# Designing a minibinder against a sterol-binding protein

The target is a sterol-binding protein from Alphaproteobacteria, or possibly one domain of it.

Target sequence: MSLDSIAAKIGERVAGAGFDKSVKFDLGEAGVIVIDGATVSTNNADADCTISMSKDDFESLVSGELDPTAAFMQGKMKVDGDMSAAMALSQVL

Starting binder, 73 residues: SENEEEFETEEDRAIFRIGVLLDFLLPPYLAMNSKKYSKEEIEKIEKEFMKGHSERRKKAFEKEKKKFEKYLN

Predicted structure:
Amino acid sequence: MSLDSIAAKIGERVAGAGFDKSVKFDLGEAGVIVIDGATVSTNNADADCTISMSKDDFESLVSGELDPTAAFMQGKMKVDGDMSAAMALSQVL
Amino acid sequence: SENEEEFETEEDRAIFRIGVLLDFLLPPYLAMNSKKYSKEEIEKIEKEFMKGHSERRKKAFEKEKKKFEKYLN
Repeated sequence: MSLDSIAAKIGERVAGAGFDKSVKFDLGEAGVIVIDGATVSTNNADADCTISMSKDDFESLVSGELDPTAAFMQGKMKVDGDMSAAMALSQVL
Repeated sequence: SENEEEFETEEDRAIFRIGVLLDFLLPPYLAMNSKKYSKEEIEKIEKEFMKGHSERRKKAFEKEKKKFEKYLN
């Protein structure tokens, strides 16, 4: 499973959804996923909200080995910017 | 809505997990701003936030909330 395939799947979900903010997932050396309204890219850009975590922690999250609560409480993710943008994205995913 | 959910693809599972992560930004945010909201208002905000989600997402949200409450004690 690649960042490109995750980005493509997110793109399917945001298409026509009316999402009008931007969110970046910043995985350091592994790259980024930037969701800007109905456009999703793996090219770095500024976003209303940036969620940062290591590649290893991101992989553990999506596999189910790392809980969101643990990621937050153990400092494994950082949220910068307008958190409401990230919460709006959750509504369309 | 089972604890170990079946997904059609690994990408579907990833998107579900990402959605749960994003849903879970709300409880810590409300806790950090608790002086602005009564307990009753927090419960109403969370219920409304999750209103349109699938039962699978709602169940995951409540499970994460219970874990978060354990960290606070």

The site is mostly helical. The binder's first helix lies across target residues including Phe25, Val62 and Met83, its third helix meets the target around Thr69, and its second helix and following loop approach target Gln91. All structures and binding effects here are computed estimates, untested by experiment. Each candidate changes the incumbent, the best binder so far.

## Candidate 1

Is Pro28Glu/Phe49Leu harmful or helpful to the complex?

Prediction: Harmful. In the binder's first helix, Glu28 keeps proline's contact with target Phe72 but puts a charge beside that ring. In the second, Leu49 loses phenylalanine's packing against target Met87 and Gln91. Binder Arg17 also loses its hydrogen bonds to the target backbone. Either change could be responsible, and neither is kept.

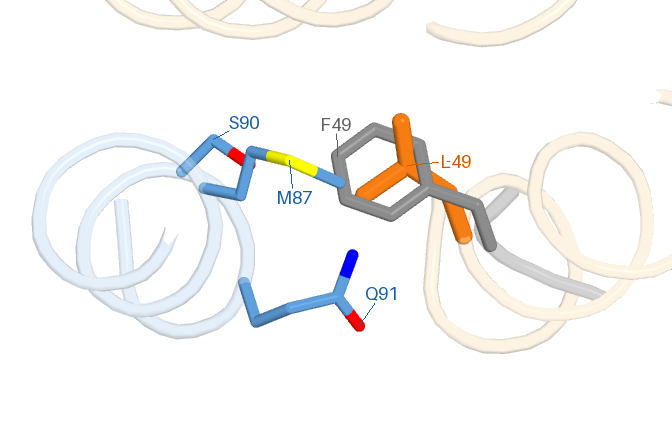
Phe49Leu beside target Met87, Ser90 and Gln91, with the old side chain gray, the new one orange and target residues blue. Throughout, dashed lines are the polar contacts of just the one model drawn; the discussion ignores those that don't recur across predictions.

## Candidate 2

Is Lys67Leu a gain-of-affinity substitution?

Prediction: No, affinity is essentially unchanged. Leucine at this third-helix position still rests against target Asp67 and Thr69 but cannot form lysine's salt bridge. Binder Lys63 pairs with target Asp67 instead, which may compensate. The incumbent stays.

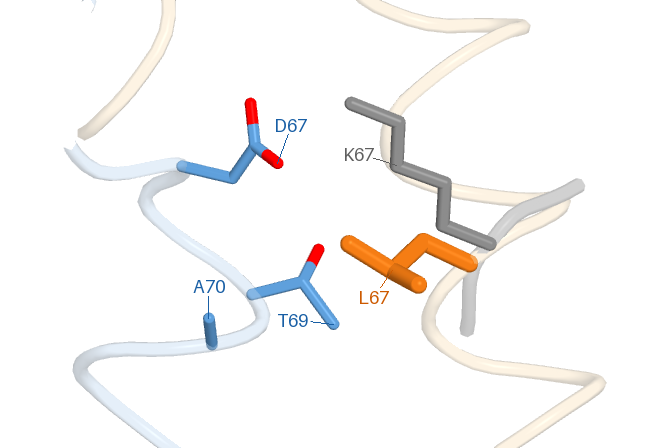
Lys67Leu beside target Asp67, Thr69 and Ala70.

## Candidate 3

With budget only for variants that improve binding, does His53Arg qualify?

Prediction: It qualifies; binding goes up. Histidine in this binder loop hydrogen-bonds to target Gln91. Arginine still lies against Gln91 but bonds to target Ser90, plausibly helped by its long, flexible reach. This becomes the incumbent.

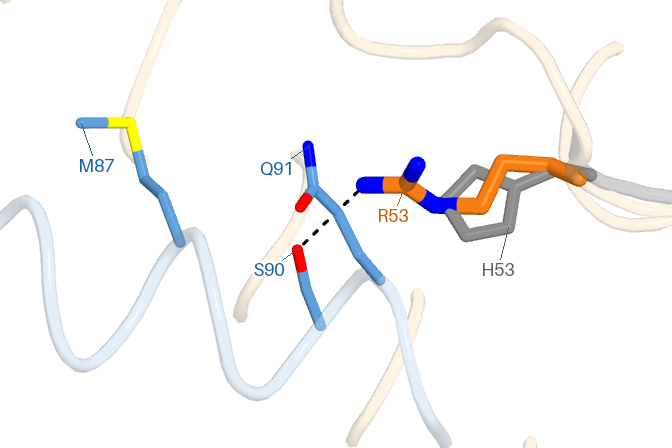
His53Arg beside target Met87, Ser90 and Gln91.

## Candidate 4

If the incumbent acquires Phe24Leu/Arg57Asn, which way does binding move?

Prediction: Sharply downward. Leu24, in the binder's first helix, keeps target Pro68 but loses Thr69. In the third helix, Asn57 appears too short to replace arginine's hydrogen bonds to the backbone of target Ser90 and Leu93. The two costs cannot be separated, and the pair is dropped.

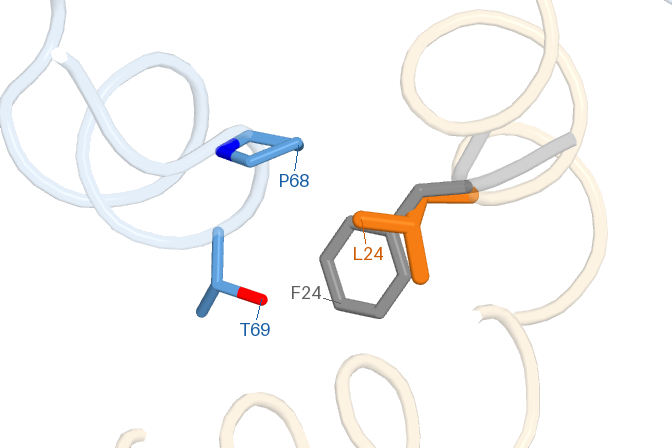
Phe24Leu beside target Pro68 and Thr69.

## Candidate 5

Does Asp23Ile/Phe68Tyr give better affinity than the incumbent has?

Prediction: No, far poorer affinity. Ile23, in the binder's first helix, cannot make aspartate's hydrogen bond to target Ser90. In the third helix, Tyr68 meets target Pro68 and Thr69 rather than Phe72 and Met73. The whole binder shifts, making blame hard to assign. The incumbent stays.

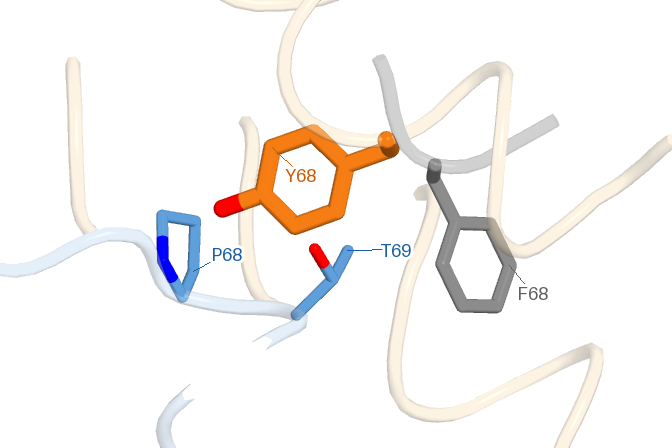
Phe68Tyr beside target Pro68 and Thr69, with the old binder overlaid on the new pose.

## Candidate 6

Does Ile18Leu harm or help the complex?

Prediction: Neither; it is roughly neutral. Both side chains reach from the binder's first helix to target Phe25, Phe58 and Val62. This greasy patch seems to accept either shape. Isoleucine stays.

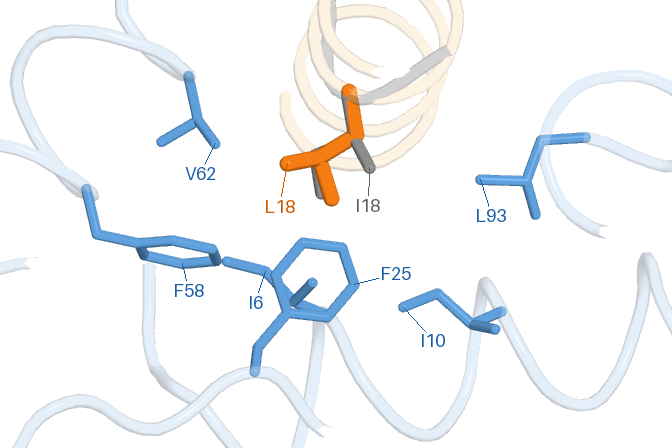
Ile18Leu among target Ile6, Ile10, Phe25, Phe58, Val62 and Leu93.

## Candidate 7

Is Arg53Phe a gain-of-affinity substitution?

Prediction: No, it greatly reduces affinity. The ring keeps contact with target Gln91 but cannot hydrogen-bond to Ser90. Packing alone seems insufficient at this polar spot, so arginine stays.

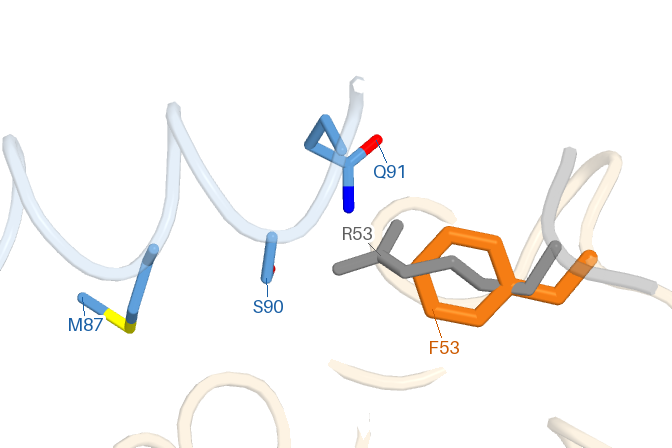
Arg53Phe beside target Met87, Ser90 and Gln91.

## Candidate 8

Does Tyr71Gln earn a place in a budget reserved for improved binders?

Prediction: It doesn't; binding is flat. Near the end of the binder's third helix, glutamine keeps tyrosine's contact with target Met73 and gives up Thr69, apparently at little cost. Tyrosine stays.

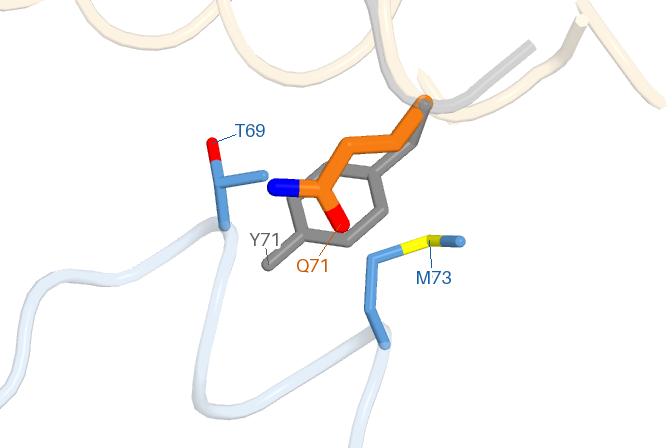
Tyr71Gln beside target Thr69 and Met73.

## Candidate 9

Suppose the incumbent acquires Arg53His/Arg57Met. Where does binding go?

Prediction: Steeply downward. Binder His53 touches target Gln91 without a hydrogen bond, and Met57 makes no lasting target contact. Methionine has length but no side-chain donor for the backbone of target Ser90 and Leu93. Losing both arginines' bonds probably explains the drop, and both arginines stay.

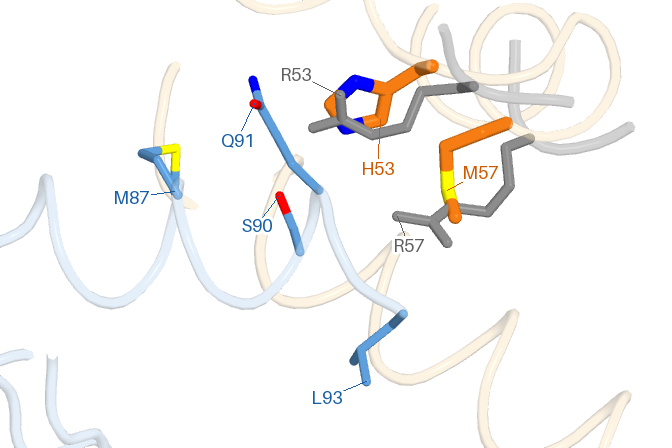
Arg53His/Arg57Met beside target Met87, Ser90, Gln91 and Leu93.

## Candidate 10

Does Arg53Thr improve on the incumbent's affinity?

Prediction: No, affinity is much poorer. Threonine loses the bond to target Ser90 and only grazes Gln91. Polarity without reach seems inadequate, and the change is dropped.

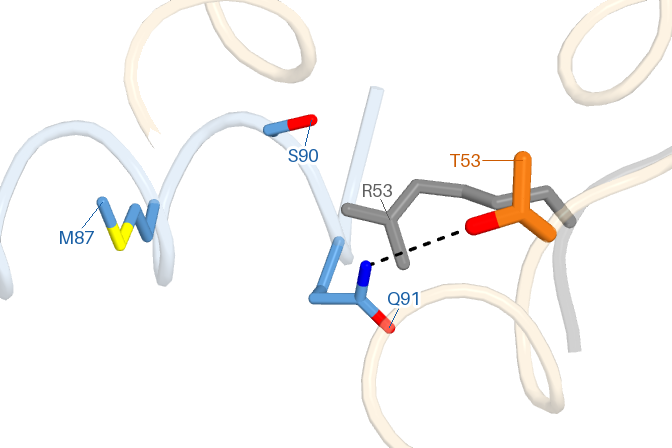
Arg53Thr beside target Met87, Ser90 and Gln91.

## Candidate 11

Is Leu25Tyr/Arg53Asn harmful or helpful to the complex?

Prediction: Very harmful. In the binder's first helix, Tyr25 trades leucine's contact with target Met83 for Phe72, Met77 and Val79, and hydrogen-bonds to the Met77 backbone. Binder Asn53 hardly reaches target Ser90 or Gln91. Losing arginine could suffice to explain the drop, leaving tyrosine's own effect unknown. Neither is kept.

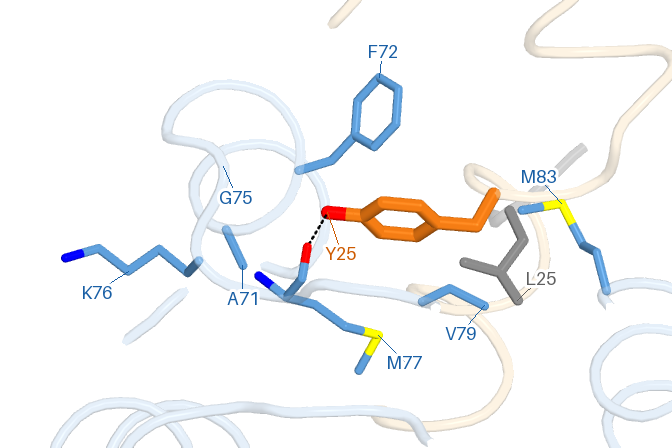
Leu25Tyr among target Ala71, Phe72, Gly75, Lys76, Met77, Val79 and Met83.

## Candidate 12

Does Asp12Glu/Phe49Tyr bring a gain in affinity?

Prediction: No, affinity is about the same. Glu12, in the binder's first helix, touches target Lys9 but loses aspartate's salt bridges to Lys9 and Arg13. Binder Tyr49 keeps target Met87 and loses Gln91. New hydrogen bonds from binder Asp23 and Arg57 to target Ser90 may offset this. The incumbent stays.

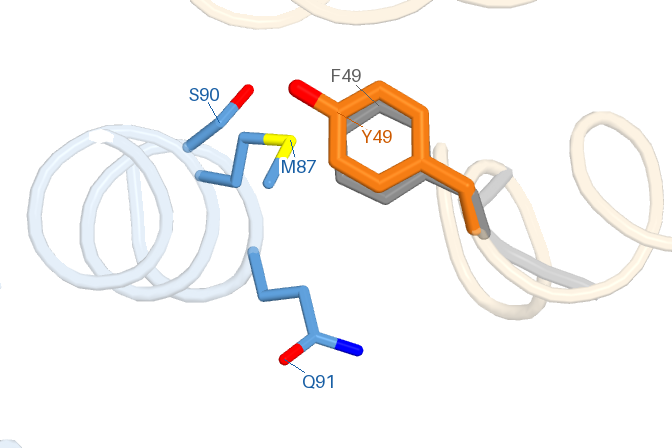
Phe49Tyr beside target Met87, Ser90 and Gln91.

## Candidate 13

If only improved binders are funded, does Pro28Val/Phe68Leu qualify?

Prediction: It qualifies; binding rises. Binder Val28 keeps contact with target Phe72, while Leu68 leaves that ring and only brushes target Thr69 and Met73. Binder Phe24 now reaches target Phe72. That repacking might help, as might removing a proline from a helix, but neither change is isolated. Both enter the incumbent.

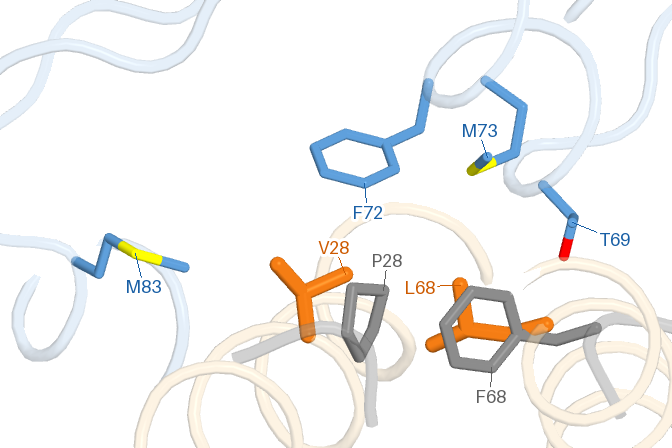
Pro28Val/Phe68Leu beside target Thr69, Phe72, Met73 and Met83.

## Candidate 14

Which way would Glu64Met/Tyr71Thr move binding?

Prediction: Downward, most likely. Glu64, in the binder's third helix, hydrogen-bonds to both the side chain and backbone of target Thr69. Methionine removes a like charge near target Asp67 but forfeits those bonds. Binder Thr71 keeps only target Met73, as the tolerated glutamine does, so suspicion falls on position 64, without proof. The pair is dropped.

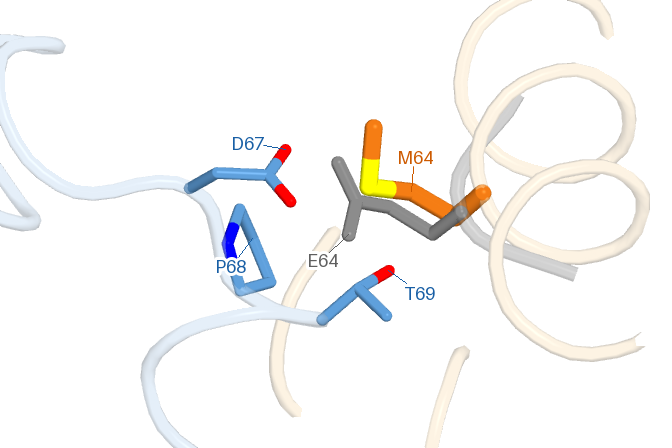
Glu64Met beside target Asp67, Pro68 and Thr69.

## Candidate 15

Does Lys67Leu give better affinity than the current incumbent has?

Prediction: No, about equal affinity. Leucine again sits against target Asp67 and Thr69 while binder Lys63 takes over the salt bridge. The incumbent stays.

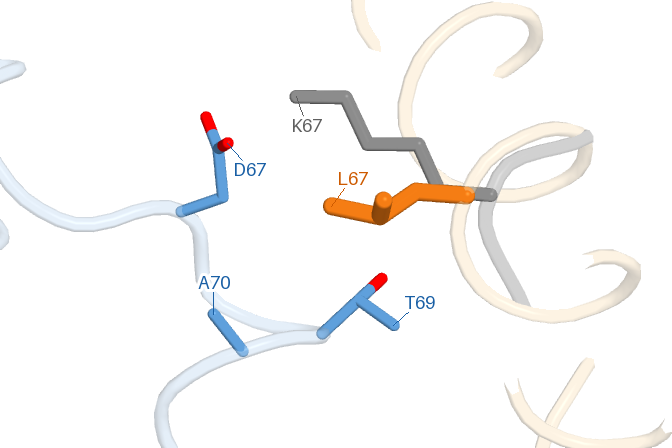
Lys67Leu beside target Asp67, Thr69 and Ala70.

## Candidate 16

Is Pro27Leu/Lys67Leu harmful or helpful to the complex?

Prediction: Helpful. Binder Leu67 behaves as before, and neither residue at position 27 makes lasting target contact. Since Lys67Leu alone is neutral, the gain points to Pro27Leu, by itself or in combination. Its contacts offer no explanation, though restoring a backbone hydrogen-bond donor may steady the first helix. Both changes are kept.

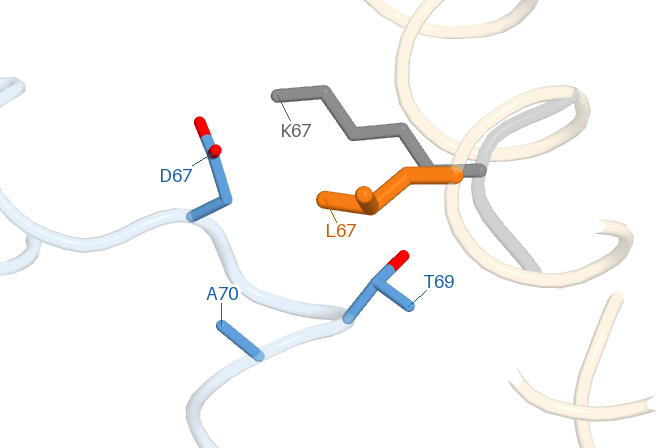
Lys67Leu beside target Asp67, Thr69 and Ala70.

## The resulting binder

The best design carries Pro27Leu/Pro28Val/His53Arg/Lys67Leu/Phe68Leu. It is predicted to bind far better than the starting binder, with a confidently modelled interface.

Final sequence: SENEEEFETEEDRAIFRIGVLLDFLLLVYLAMNSKKYSKEEIEKIEKEFMKGRSERRKKAFEKEKKLLEKYLN

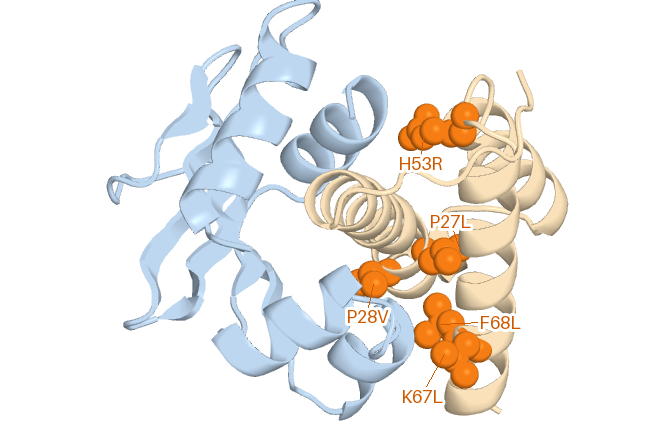
The final complex, with the target pale blue, the binder pale orange and side chains that differ from the start as orange spheres.

## What this target wants

The predictions favor a hydrophobic first helix flanked by hydrogen bonds. Binder Ile18, Leu21, Leu22, Phe24 and Leu25 cover the target's greasy surface, with leucine also accepted at 18. Nonpolar residues other than proline are favored at 27 and 28, on evidence from paired changes.

The clearest preference is for binder Arg53, reaching target Ser90; short or purely hydrophobic replacements are best avoided. With less certainty, the predictions favor keeping binder Asp23 and Arg57 bonded to target Ser90, Glu64 bonded to target Thr69, and an aromatic ring at 49 against target Met87. Binder Arg17 also grips the target backbone, though it is never varied. Positions 67 and 71 look more forgiving, and added contacts in one place should not be assumed to repay lost hydrogen bonds in another.